# Side-chain changes in a minibinder against an Acinetobacter formyl transferase domain protein

The target was a formyl transferase N-terminal domain-containing protein from Acinetobacter.

Target sequence: MIKVMVVGQKWLAEQILLLCMDESYEVAAVAPPSHDDRLAKTAKGFDIPVRIAPKRLDAKDVPDDIDLILCAHTHCYIAAEARQKCKLGAIGFHPSLLPSYKGKNAIQDAINAGENETGGSIFLLDDGWDTGQVLFQQTCMIGSQDTAQSLWINKLAPMALNMFRELLINLQVKEALPM

Starting binder sequence: NETEEEKREQAEIVAEHIVRKARRLASPEDAELVEKALERLISEGKYKKVKQYNKEAQFDNKEGYRAKVREIIAANQ

All structures and binding outcomes described here were predicted by computation, and none was measured.

## Binder positions around target F46

Scoring N54F, in helix 3 of the binder, suggested essentially unchanged binding to the target. N54 had rested against target F46, and the phenylalanine kept that contact while also reaching target M21. Binder H17 gained a contact with target D22 as well. The added nonpolar contact brought no evident benefit, so the starting binder remained the template, the design on which the next change was made.

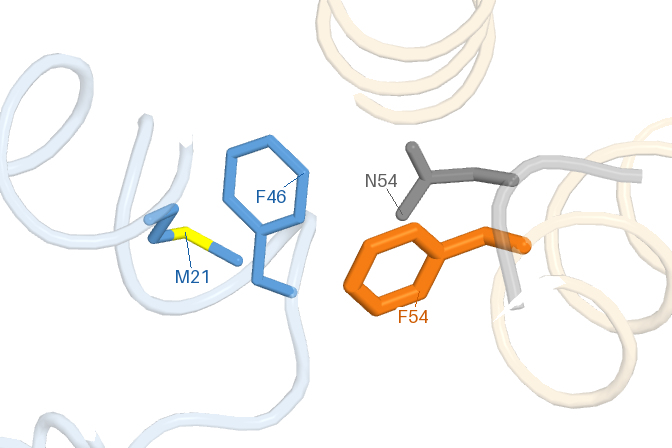
N54F beside target M21 and F46, with the old side chain in gray, the new one in orange and target residues in blue. Here and below, any dashes link polar atoms that lie close in one sampled model; the text follows the consensus of the predictions, so the two can differ.

H17F, in binder helix 1, seemed to leave predicted affinity for the target much higher. The histidine had touched only target F46, whereas the phenylalanine lay against target L18, M21, D22 and F46. This largely nonpolar patch of helical surface probably suited a hydrophobic ring better than a polar imidazole, which is costlier to remove from water. The H17F design became the template.

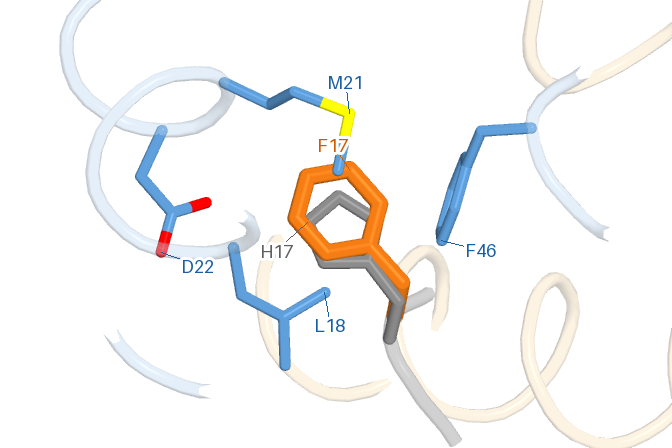
H17F with target L18, M21, D22 and F46.

The V14H/F17Y variant's affinity was estimated to be far lower than the template's. Binder V14 had sat against target G45 and F46, a helical turn from binder F17, but the variant could not be placed reliably on the target. Histidine may have crowded the close approach to the glycine, or the tyrosine hydroxyl may have lacked a partner in the nonpolar patch. The design did not separate these effects.

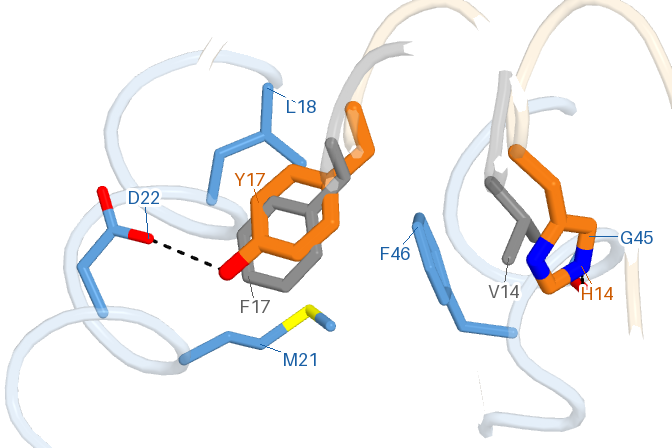
V14H/F17Y with target L18, M21, D22, G45 and F46.

## Polar contacts along binder helices 1 and 3

For binding to the target, Q10R/R24K was predicted to be very harmful. In the template, binder Q10 lay against target K44 and G45, and binder R24 formed a salt bridge with target D22. The variant had no dependable bound structure. Lysine preserved the charge at position 24, so repulsion between the new arginine and target K44 was a plausible cause, although neither change was tested alone.

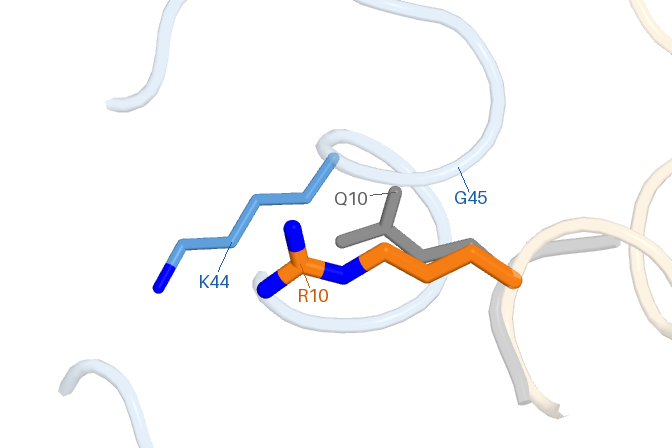
Q10R with target K44 and G45.

The binder bearing K55F was predicted to engage the target less tightly than the template did. K55, in helix 3, had formed a salt bridge with D47 in a target loop, while the phenylalanine found no lasting contact. The loss probably reflected the removal of a charge pair that an aromatic ring could not replace.

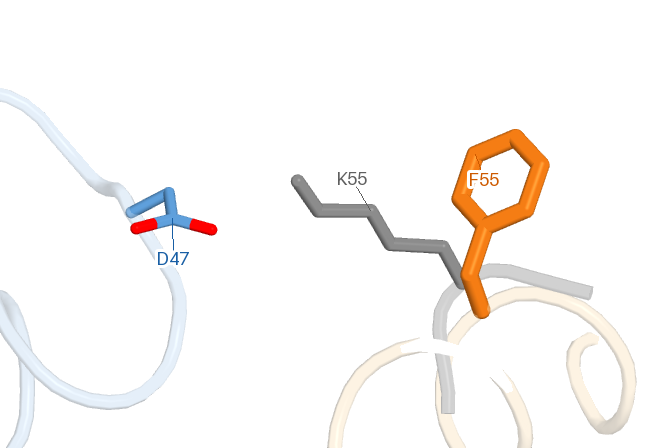
K55F with target D47.

## The target surface around M21 and F46

Scoring F17I/R24T suggested much poorer binding. The changes removed both the binder's ring against target L18, M21, D22 and F46 and its salt bridge to target D22, and no reliable binding mode emerged. Both new residues were β-branched, a shape that can be awkward in a helix, and isoleucine offered less reach than phenylalanine. Either change could have contributed.

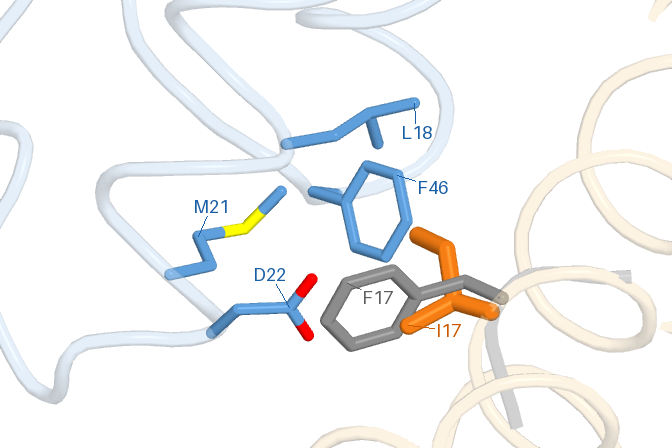
F17I, with the variant laid onto the template's pose, beside target L18, M21, D22 and F46.

F17M alone appeared to leave computed affinity far lower. The contacts of binder F17 with the patch around target M21 and F46 gave way to an uncertain placement of the binder. Because methionine is nonpolar but flexible, the result implied that hydrophobicity was not enough and that the patch favored a broad, rigid ring.

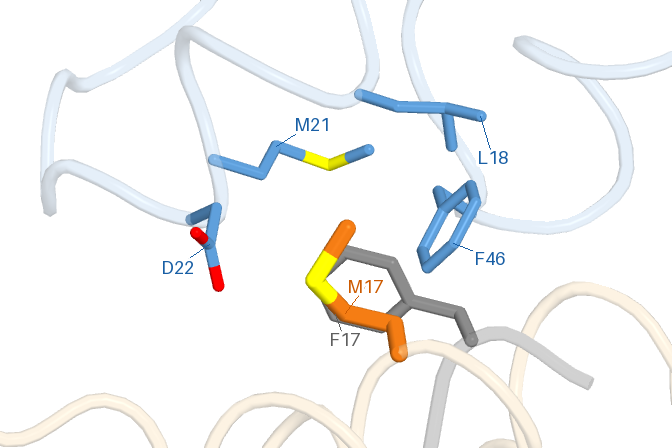
F17M with target L18, M21, D22 and F46.

The N54Q variant's affinity was estimated to be close to that of the template. Glutamine kept the amide and lengthened this helix 3 side chain by one methylene group, and it met target F46 as asparagine had. The similar chemistry and unchanged partner were consistent with the neutral result, and the template kept N54.

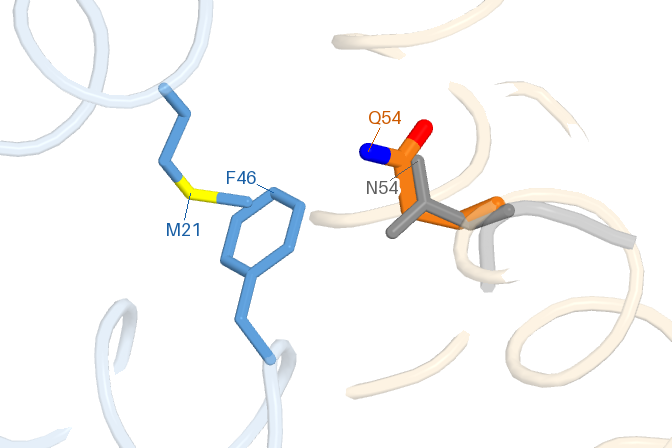
N54Q with target M21 and F46.

For modelled binding, F17K was severely harmful. Where the binder's phenylalanine had covered target L18, M21, D22 and F46, no trustworthy arrangement was found for the lysine variant. Lysine might in principle have paired with target D22, but losing the ring and bringing a charge onto a mostly nonpolar surface probably outweighed any such attraction.

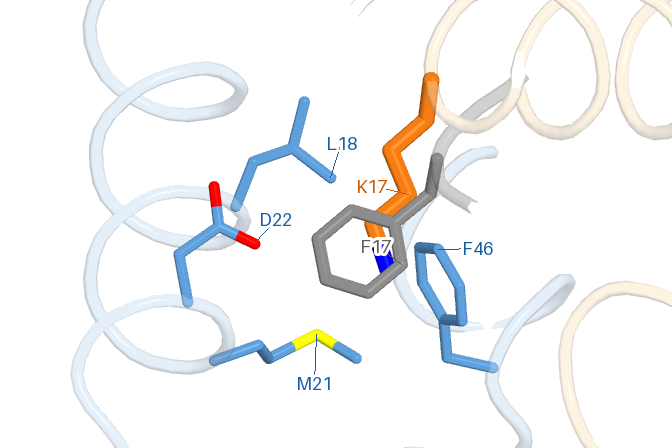
F17K with target L18, M21, D22 and F46.

## Along the face of binder helix 1

The binder bearing E9Q/Q10H was expected to hold the target less tightly than the template did. Binder E9, which had paired with target K41 in the starting complex, formed a salt bridge with target R38 in the template. The neutral Q9 made no persistent contact. H10 kept the contacts of Q10 with target K44 and G45, and binder K51 gained a hydrogen bond to the backbone of target G45. The lost salt bridge offered the simplest explanation, though a cost from the histidine could not be excluded.

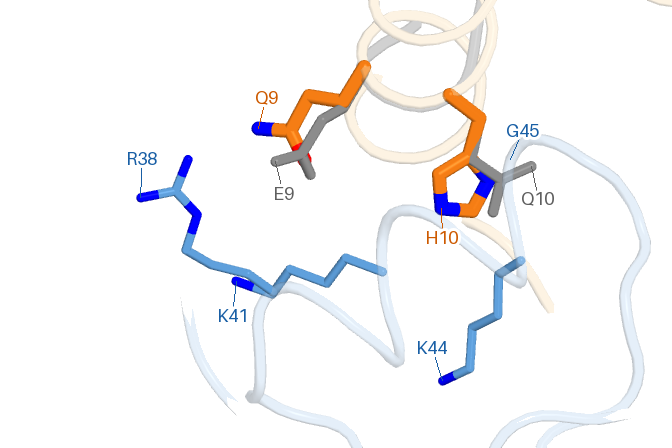
E9Q/Q10H with target R38, K41, K44 and G45.

Scoring R24N suggested that binding was about the same. The shorter, neutral asparagine gave up the salt bridge to target D22 and made no stable contact in its place. That charge pair apparently contributed little, as is common when water competes for the charges. The template kept R24.

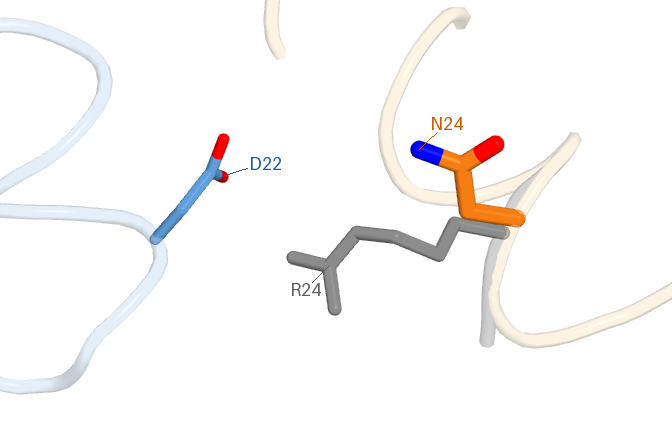
R24N with target D22.

Q10M/F17I seemed to leave predicted affinity much lower. Binder Q10 had bordered target K44 and G45, and binder F17 had covered the nonpolar patch, but the variant's position on the target was unresolved. Loss of the phenylalanine was the likelier cause, given the single changes at position 17, although the share due to methionine at position 10 was unknown.

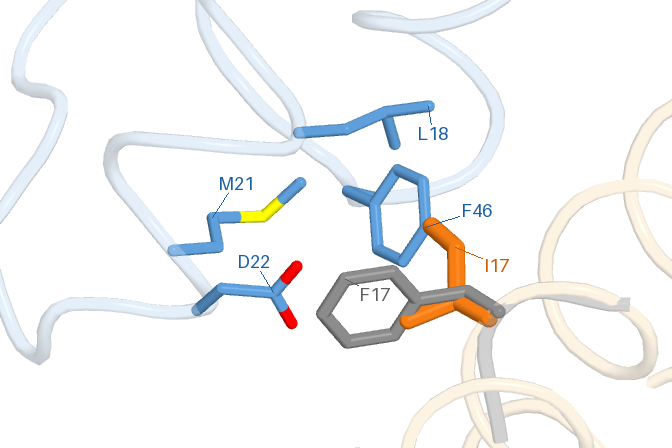
F17I from the Q10M/F17I variant, laid onto the template's pose, with target L18, M21, D22 and F46.

The R24D variant's affinity was estimated to be near the template's. Aspartate lost the salt bridge with target D22 and had no steady partner of its own. That even a charge reversal was tolerated strengthened the inference that binder position 24 mattered little. The change was not carried forward.

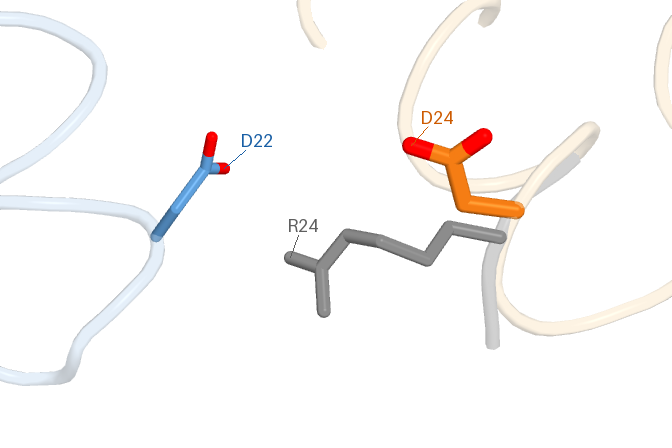
R24D with target D22.

For binding to the target, Q10Y was predicted to be harmful. The tyrosine retained the glutamine's contacts with target K44 and G45 and extended to target K41, so the contacts alone did not explain the decline. A bulky ring may have fitted this lysine-lined surface less well than a flexible amide.

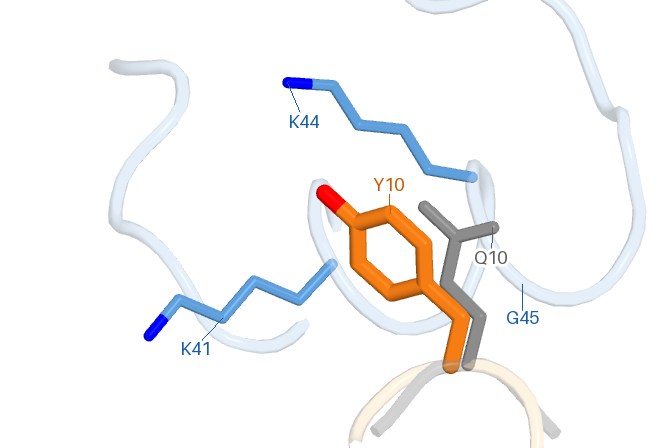
Q10Y with target K41, K44 and G45.

The binder bearing E9D/I13D was modelled as engaging the target less tightly than the template did. D9 lost the salt bridge to target R38, and whereas I13 had rested on target T42, D13 only grazed target F46. Binder Q10 also lost its contact with target K44, as did binder V14 with target G45. Meanwhile, binder E2 met target K44, and binder K21 touched target D22 and hydrogen-bonded to the backbone of target M21. The pattern suggested that helix 1 had shifted, with the new contacts failing to make up for the old.

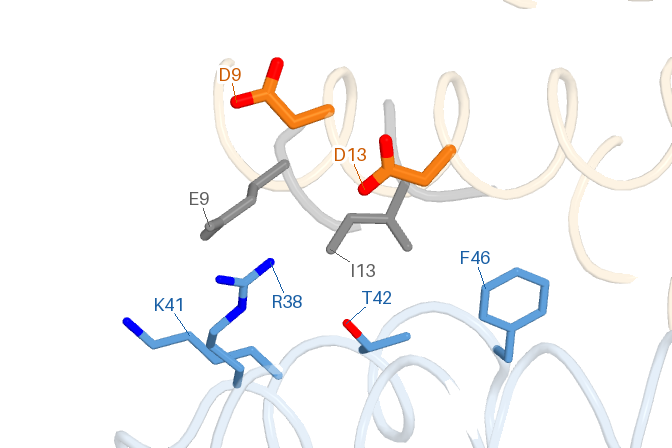
E9D/I13D with target R38, K41, T42 and F46.

Scoring E9D/Q10H pointed to poorer binding. As with E9Q/Q10H, the salt bridge to target R38 disappeared, binder H10 stayed against target K44 and G45, and binder K51 gained a hydrogen bond to the target G45 backbone. Aspartate kept the negative charge but was apparently too short to reach the arginine. Both designs contained Q10H, however, so the decline could not be assigned to position 9 alone. The template still carried only H17F.

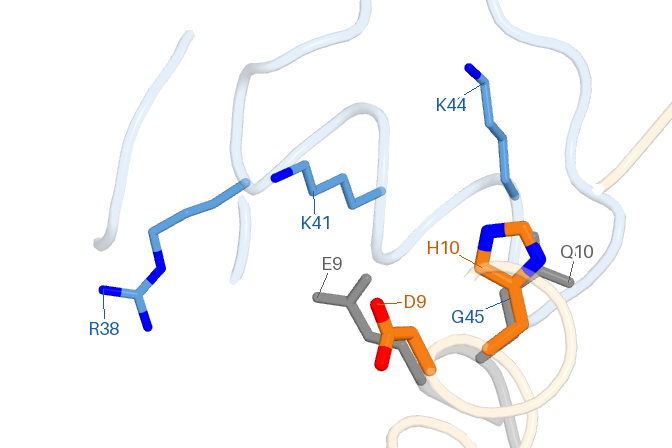
E9D/Q10H with target R38, K41, K44 and G45.

## Binder helix 3 and the adjoining loop

The D60L/K62P variant's affinity was estimated to be higher than the template's. Neither binder position 60, in a loop, nor position 62, in helix 4, made sustained contact with the target before or after the changes. The neighboring binder F59, however, gained contacts with target loop residues M1 and S24. The effect was therefore probably indirect, with the backbone restraint of proline, the replacement of aspartate by leucine, or both helping to present F59 to the target. The two changes entered the template together.

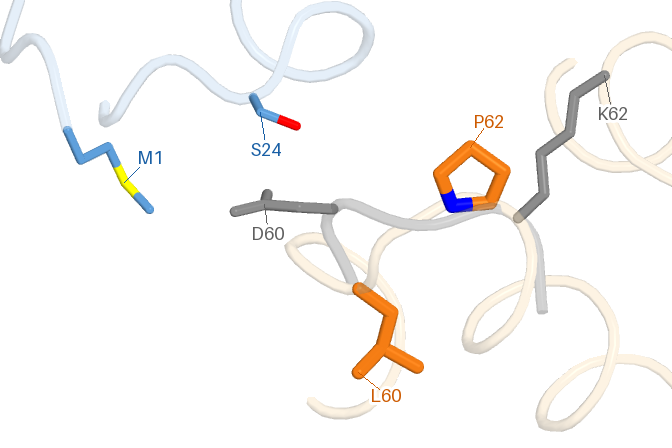
D60L/K62P with target M1 and S24.

For predicted binding, N54Q on this new template was beneficial. Glutamine lay against target F46 just as asparagine had, so the contacts did not account for the gain. The same change had been neutral before D60L/K62P, which suggested that its value depended on the nearby loop, perhaps through a small adjustment in how helix 3 met the target. The change was kept.

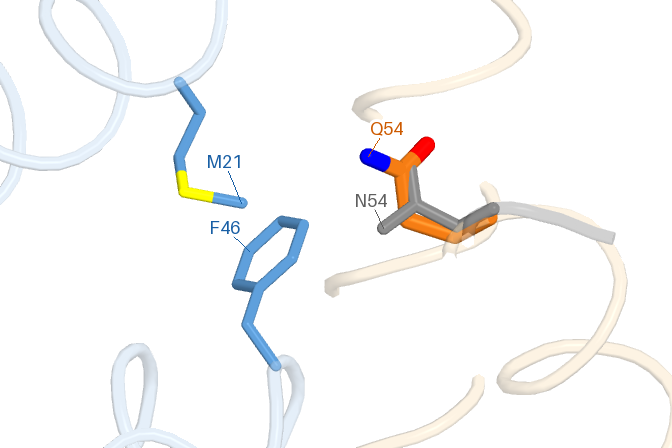
N54Q on the template containing D60L/K62P, with target M21 and F46.

## The interface as a whole

The best design was H17F/N54Q/D60L/K62P. It was predicted to bind far better than the starting binder, and its interface was modelled with confidence.

Final binder sequence: NETEEEKREQAEIVAEFIVRKARRLASPEDAELVEKALERLISEGKYKKVKQYQKEAQFLNPEGYRAKVREIIAANQ

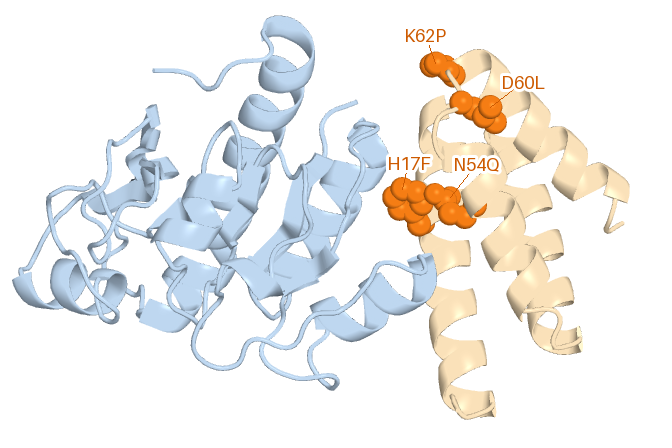
The whole final complex, with the target in pale blue, the binder in pale orange and side chains that differ from the start as orange spheres.

Above all, the predictions favored phenylalanine at binder position 17, set against target L18, M21, D22 and F46. Histidine, methionine and lysine were each much poorer there, as were the paired changes that introduced tyrosine or isoleucine. Elsewhere on helix 1, the favored design retained nonpolar I13 against target T42, compact V14 against target G45 and F46, Q10 beside target K44 and G45, and E9 within reach of target R38. Tyrosine at position 10 was disfavored on its own. The case against other replacements at these positions, including a shorter or neutral residue at 9, arginine at 10, aspartate at 13 and histidine at 14, rested on paired changes.

On binder helix 3, the predictions favored lysine over phenylalanine at position 55, opposite target D47. Binder K51 also paired with that aspartate and binder Q58 touched target M21, though neither was varied. Leucine at 60 and proline at 62 were favored as a pair, apparently by bringing binder F59 against target M1 and S24, and glutamine at 54 helped only once they were present. Binder position 24 tolerated both loss and reversal of its charge, so its salt bridge appeared less worth protecting than that of binder K55.